Nanobody edits against a Leptospira DUF3365 protein

An asparagine on one of the target's helices stands out at this site, because all three binding loops of the starting nanobody form hydrogen bonds with it. The target is a DUF3365 domain-containing protein from Leptospira, and the sequence shown may be just one domain of it. Every structure and binding outcome here comes from computation rather than experiment.

Target sequence: MIRFLILSLVLFSLQCKGNISDSEKEKQAVSLIGEMQKELLTNLTESIQTKGIEASITHCSKISPELENKLSHSGWNIKRISQKNRNPHHFPDVRQLAVLKQWETVLQEGKKPEVFISKEGSSFLVMKPILLAPNCVVCHGNDTEIDSKVRSKILEIYPNDKAIGYKTGDLRGAFVAEFKE

Starting nanobody: QVQLVESGGGPVEAGGSLRLSCAASGRSFSQHDYAWFRQAPGKEREFLSVLLALPPKPSIADSVKGRFTMSRDPAKITVYLQMNGLKPEDTAVYYCAARDPFDVGDLDDEKDYDDWGQGTQVTVSS

Co-folded model of the target and the binder:
């Protein structure tokens, strides 16, 4: 009797983990995206405020993938994507690109793009749009907004960087959280 | 979220100077844009200056450009507004505010600021 009770508790625990409702998956995705955004901002702002933008490029290039790996656990994969990517691993797949294009249309209509949620087979996908904030033009803006030494340092680390020429309010990319059962 | 407390207000003669302080509390000091607003009696709240979380560029309203400067001290977790050449029309309650640096809203719109201090009174006598 005691052995069957222990097995039942273990089985219920495993089933509870593997059978998360869609509502709970949405809450978890929003929370993970929020944590990623906060951690990226904290690391970036503290580094830049202490040593300046140019000196921070190398440090932040290491922190970003480490954070994506740290937060990608328990069935979740978390990352940033962009059609004009800086990191070559951040280019969107076909589904993700379609969402980015839809959001560009929404922005052209003067509306705010909203979180995208999709369930396909065993995959639960959440995407949150990243719009370019005024803070971001120092690395993603035009030639007058990006210091030439900063641009050179970016190209040293990301020789094929595409993430420039943005204006405030432009679609920079997205946070992506995907759960696979 | 960040809690904000202004200080350093008070009476001052026209042509004088004051430095306002905004003490922030919370673990996310570096994760916010900080702004100064003021509200004169019977008037709407007026944007003065914003210091973005990612330097180098503060923005300052034309009405106070050349007279007011904004700065931060991360060691003291404090934001400052240095006010020089004060005029009677600068008499107002001065507010410190904080916003999410990922917001794309207008930097001079009070609706885009989530956290506010209680304000500090500045009175400039002629």
């Amino acid at each position: 009797m005691i052995r069957f009770l222990i097995l039942s508790l273990v089985l219920f625990s495993l089933q509870c983990k593997g059978n998360i409702s869609d509502s709970e998956k949405e809450k978890q995705a929003v929370s993970l995206i929020g944590e990623m955004q906060k951690e990226l901002l904290t690391n970036l702002t503290e580094s830049i405020q202490t040593k300046g933008i140019e000196a921070s490029i190398t440090h932040c290039s290491k922190i970003s993938p480490e954070l994506e790996n740290k937060l990608s656990h328990s069935g979740w994969n978390i990352k940033r994507i962009s059609q004009k990517n800086r990191n070559p691993h951040h280019f969107p797949d076909v589904r993700q690109l379609a969402v980015l294009k839809q959001w560009e249309t929404v922005l052209q209509e003067g509306k705010k793009p909203e979180v995208f949620i999709s369930k396909e087979g065993s995959s639960f996908l959440v995407m949150k749009p990243i719009l370019l904030a005024p803070n971001c033009v120092v690395c993603h803006g035009n030639d007058t907004e990006i210091d030439s030494k900063v641009r050179s340092k970016i190209l040293e680390i990301y020789p094929n960087d595409k993430a420039i020429g943005y204006k405030t309010g432009d679609l920079r990319g997205a946070f992506v959280a995907e759960f696979k059962e | 979220q960040v809690q904000l407390v202004e200080s350093g207000g008070g009476p001052v003669e026209a042509g004088g100077s004051l430095r306002l302080s905004c003490a922030a509390s919370g673990r996310s000091f570096s994760q916010h844009d900080y702004a100064w607003f003021r509200q004169a009696p019977g008037k709407e709240r007026e944007f003065l200056s914003v210091l973005l979380a990612l330097p180098p560029k503060p923005s300052i309203a034309d009405s106070v450009k050349g007279r007011f400067t904004m700065s931060r001290d991360p060691a003291k977790i404090t934001v400052y507004l240095q006010m020089n050449g004060l005029k009677p029309e600068d008499t107002a309650v001065y507010y410190c505010a904080a916003r999410d640096p990922f917001d794309v809203g207008d930097l001079d719109d009070e609706k885009d600021y989530d956290d506010w201090g209680q304000g500090t009174q500045v009175t400039v006598s002629s």

Numbering runs sequentially along each chain, with no antibody scheme. The asparagine is target N135, which bonds to the side chain of binder D33 in CDR1 and to the backbone of A53 and L54 in CDR2 and P101 in CDR3. The site also includes the target's helical stretch from Q37 to Q49, along with L131 and P134. Each variant is made from the reference, the best design so far, and compared with it.

1. D100L, in CDR3, sharply reduces predicted binding. Binder D100 has no steady contact with the target, yet with leucine here the complex cannot be modelled with confidence. The aspartate may help shape the loop that presents binder P101 and F102, although the contacts cannot establish this. The starting design remains the reference.

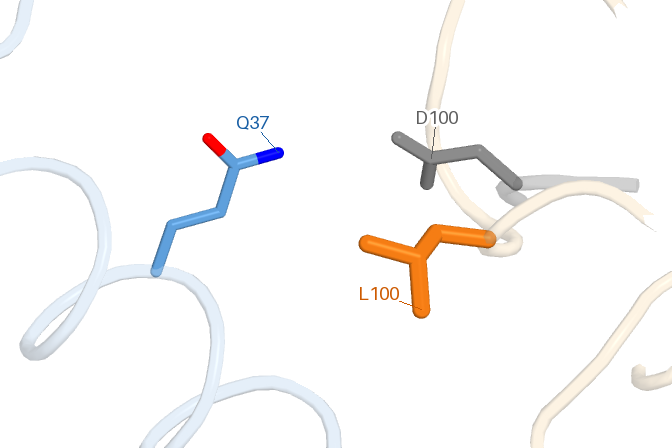
Binder edit D100L near target Q37, with the old side chain gray, the new one orange and target residues blue, as in all the close-ups. Only one of the repeated predictions is pictured each time, with dashes for its possible hydrogen bonds; a bond that most other predictions lack is treated as absent in the text.

2. V104R, also in CDR3, is predicted to destabilize the complex severely. The valine rests against target L131 and G169, whereas the arginine variant has no reliable placement. A long, charged side chain probably suits this nonpolar spot poorly, and the edit is dropped.

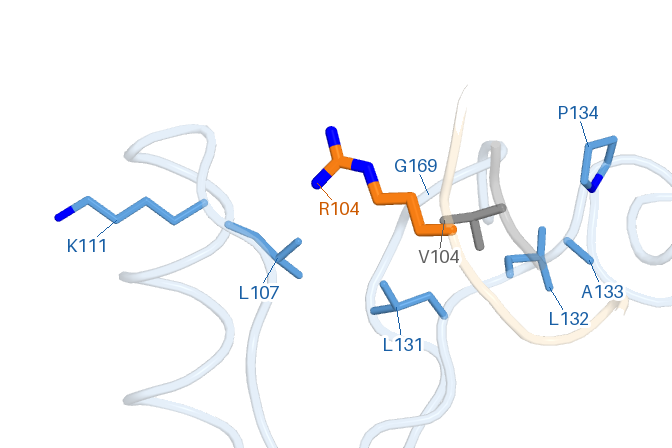
Binder edit V104R, with target residues including L131, P134 and G169.

3. With F102L in CDR3, predicted binding is improved. Both phenylalanine and leucine lie against target Q37 and L41, so the list of partners does not explain the gain. The smaller, branched side chain may fit the helix surface more comfortably than a flat ring. This variant becomes the reference.

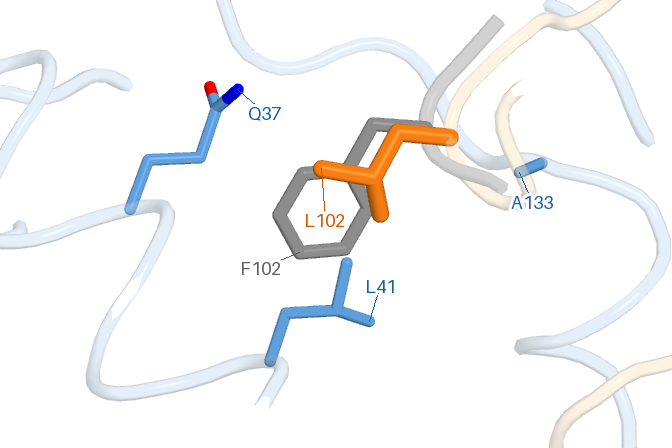
Binder edit F102L beside target Q37, L41 and A133.

4. S28D, in CDR1, leaves predicted binding about the same. The serine has no lasting contact with the target, while the aspartate forms a salt bridge with target K38. Ion pairs near solvent often earn little, since both charges already interact well with water, and that may be the case here. The reference keeps S28.

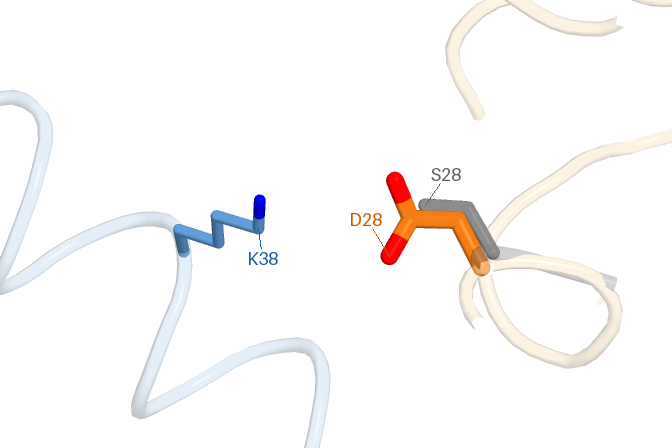
Binder edit S28D beside target K38.

5. Predicted binding is essentially unchanged by Q31S in CDR1. The glutamine touches target L41 and T42 and hydrogen-bonds to T45. Serine gives up the packing on T42 but keeps L41 and bonds to both threonines, while binder S30 gains bonds to T45. The exchange of packing for polar contacts seems to even out, and Q31 stays.

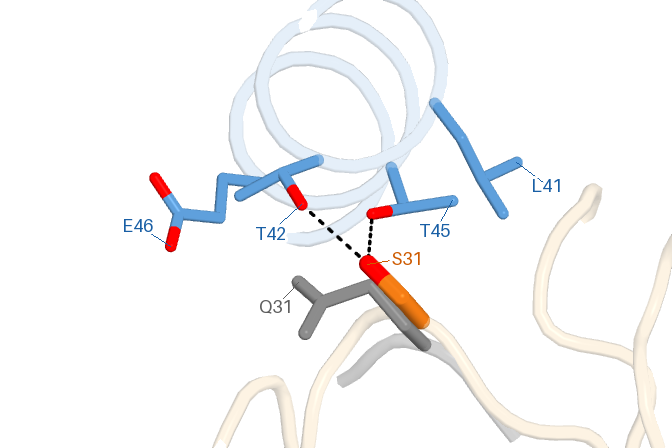
Binder edit Q31S with target L41, T42, T45 and E46.

6. L52M, in CDR2, is predicted to stabilize the complex. Methionine covers target P134 and N135, just as leucine does. Elsewhere, binder S30 gains a hydrogen bond to target T45, and framework residue R72 comes to rest on target Q49. The flexible, unbranched methionine may let the nanobody settle more snugly. The reference now carries L52M+F102L.

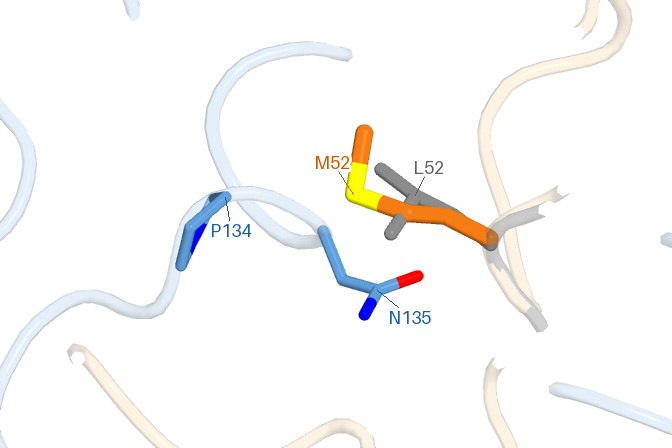
Binder edit L52M beside target P134 and N135.

7. D33N, in CDR1, brings a large reduction in predicted binding. Asparagine preserves the hydrogen bond to target N135, but the backbone bonds from binder A53 and L54 to that residue disappear, as does the bond from binder S30 to target T45. Replacing a charged oxygen with an amide group turns an acceptor into a donor, which may upset the surrounding network even though the direct bond survives. D33 is retained.

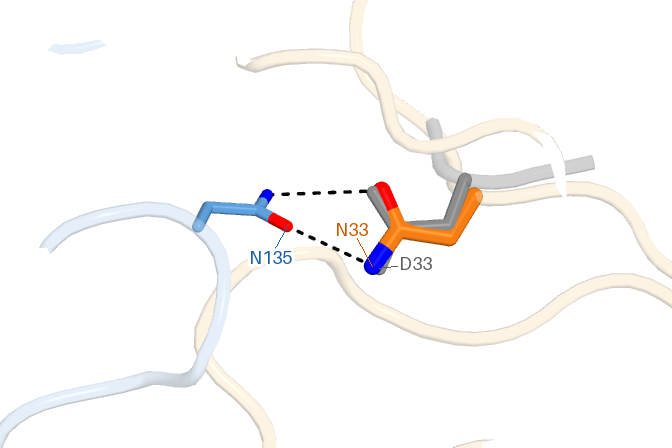
Binder edit D33N beside target N135.

8. Under L107P, in CDR3, predicted binding is reduced. Proline still touches target P134, as leucine does, but binder S30 loses its bond to target T45 and binder R72 leaves target Q49. Proline has less reach and restricts the backbone, either of which could shift how the nanobody sits. The edit is not kept.

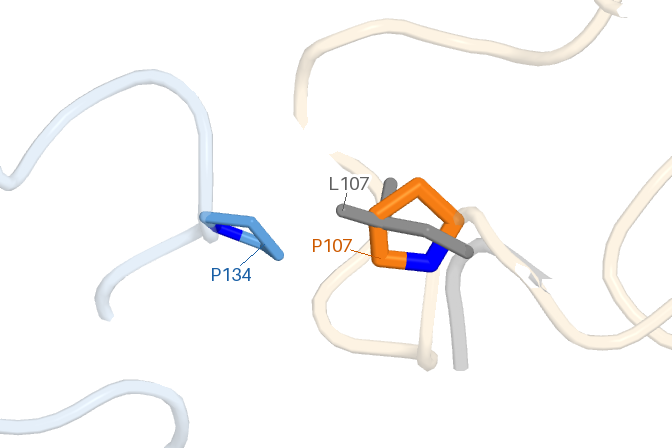
Binder edit L107P beside target P134.

9. V104I makes no appreciable difference to predicted binding. Valine and isoleucine are both nonpolar and branched close to the backbone, and both lean on target L131. The extra carbon appears to be tolerated without finding a new partner, so the reference keeps valine.

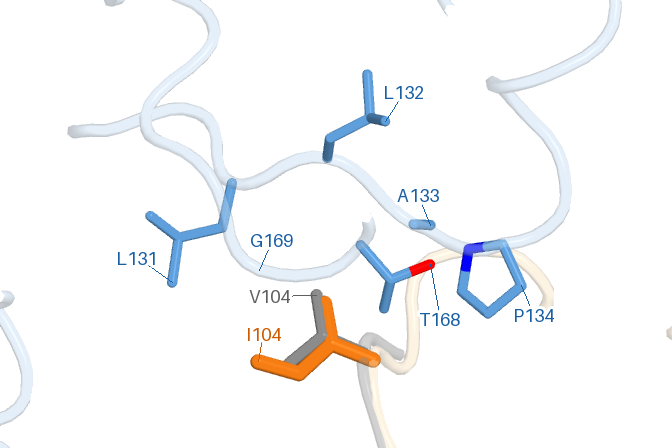
Binder edit V104I with target L131 to P134, T168 and G169.

10. D33P is predicted to destabilize the complex greatly. Proline has no side-chain group that can replace the aspartate's hydrogen bond to target N135, and it makes no steady contact. Binder A53 also loses its backbone bonds to target Q49 and N135, and binder S30 its bond to target T45. Together with D33N, this suggests that the carboxylate helps hold CDR2 in register against the target. The reference is unaltered.

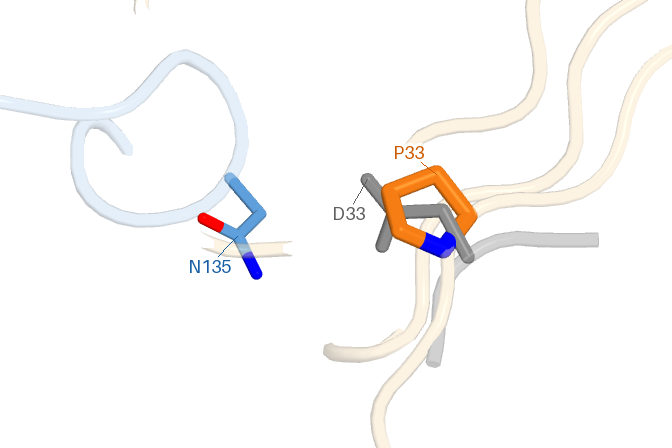
Binder edit D33P beside target N135.

11. L54V, in CDR2, reduces predicted binding. Leucine spans target L44, T45, I48 and N135. The shorter valine keeps I48 and N135, including the backbone bond, but no longer reaches L44 or T45. Binder P55 also loses touch with target N135, and binder R72 with target Q49. Hydrophobic character alone seems insufficient without leucine's length, and L54 stays.

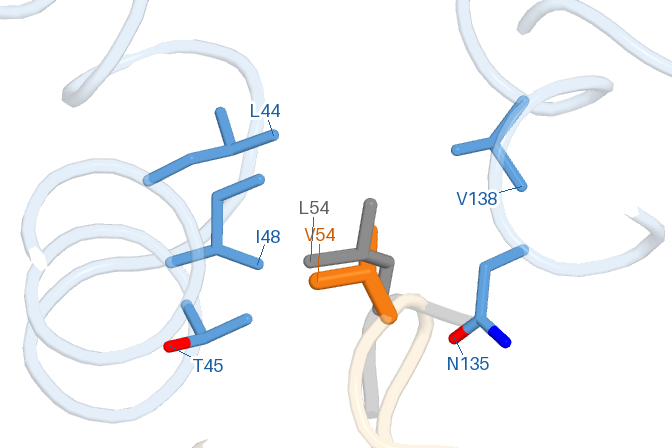
Binder edit L54V with target L44, T45, I48, N135 and V138.

12. Predicted binding is reduced with V104A. Alanine still meets target L131, while the contacts of binder S30 with target T45 and binder R72 with target Q49 are lost. A lone methyl group presumably fills the space less well than valine. Taken with the arginine and isoleucine variants, this points to a preference for a medium-sized nonpolar side chain, and valine remains.

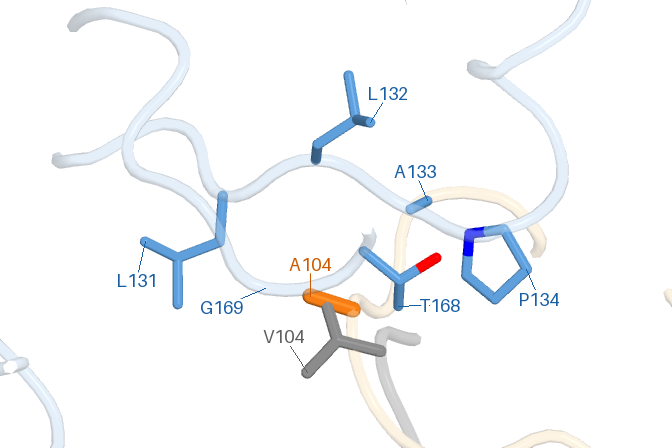
Binder edit V104A with target L131 to P134, T168 and G169.

13. S30R, in CDR1, improves predicted binding. Serine hydrogen-bonds to target T45 and, through its backbone, to Q49. Arginine gives up the first bond, keeps the second, lies along target E46 and Q49, and forms a salt bridge with E46. Binder Q31 meanwhile switches a hydrogen bond from target T42 to T45. Unlike the salt bridge from S28D, this one comes with added packing, which may explain the benefit. The reference becomes S30R+L52M+F102L.

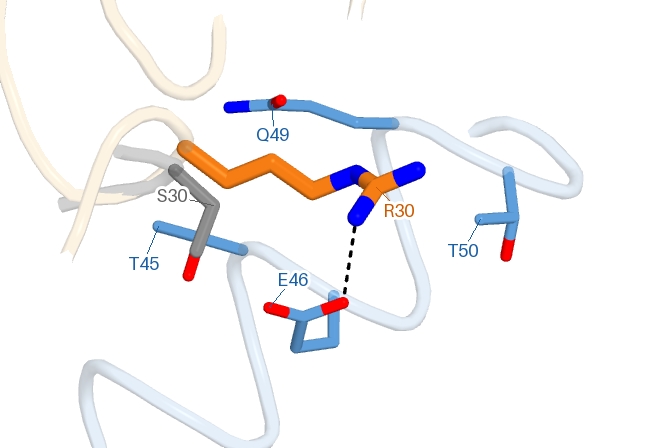
Binder edit S30R with target T45, E46, Q49 and T50.

14. G105F, in CDR3, is predicted to destabilize the complex markedly. The glycine only grazes target P134, and with phenylalanine no dependable arrangement of the complex emerges. There may be no room for a ring, or the loop may need a backbone shape that only glycine readily adopts. The edit is set aside.

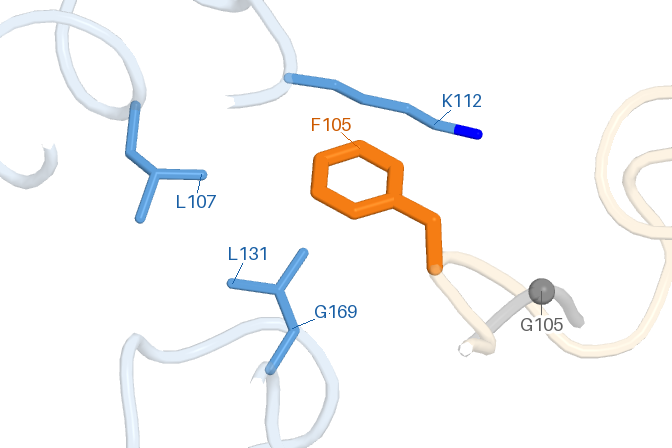
Binder edit G105F with target L107, K112, L131 and G169.

15. With G105V, predicted binding is greatly reduced. In place of glycine's faint contact with target P134, valine presses against target T168 and G169. Binder D103 gains a salt bridge with target K128, and binder R30 a hydrogen bond to target Q49. However, R30 loses its salt bridge with target E46, and binder V104 comes away from target L131. As with phenylalanine, adding a side chain seems to disturb the loop's fit, and the new contacts do not compensate. Glycine stays.

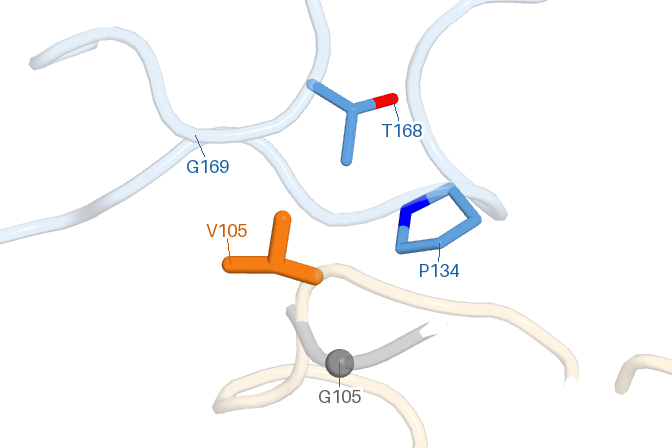
Binder edit G105V with target P134, T168 and G169.

The best design overall is S30R+L52M+F102L. Its interface is modelled with confidence, and its predicted binding is greatly improved over the start.

Final nanobody: QVQLVESGGGPVEAGGSLRLSCAASGRSFRQHDYAWFRQAPGKEREFLSVLMALPPKPSIADSVKGRFTMSRDPAKITVYLQMNGLKPEDTAVYYCAARDPLDVGDLDDEKDYDDWGQGTQVTVSS

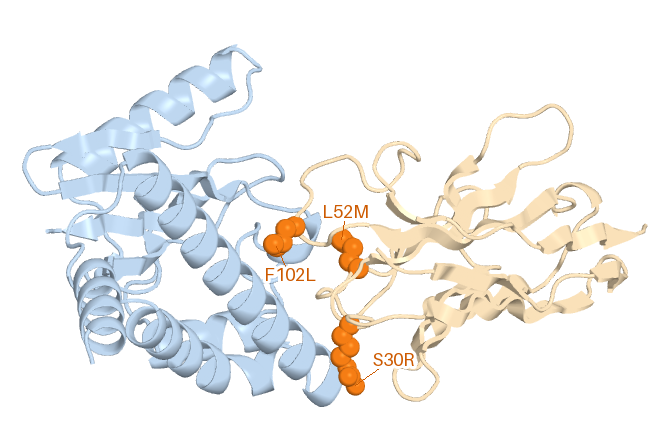
The whole final complex, with the target pale blue, the binder pale orange and the side chains that differ from the start as orange spheres.

The predictions favor a binder that surrounds target N135 with hydrogen bonds, from aspartate at binder position 33 and from the backbone at 53, 54 and 101. Around that polar center they favor well-fitted nonpolar side chains: methionine at 52 and leucine at 107 against target P134, leucine at 54 reaching L44, T45 and I48, leucine at 102 against Q37 and L41, and valine or isoleucine at 104 against L131. Arginine at 30 suits target E46 and Q49, while the edits tried at 28 and 31 make little difference. The predictions argue against replacing binder D33, even with asparagine, shortening the side chains at 54 or 104, and putting arginine at 104 or proline at 107. They also favor keeping binder D100 and G105, although these hardly contact the target.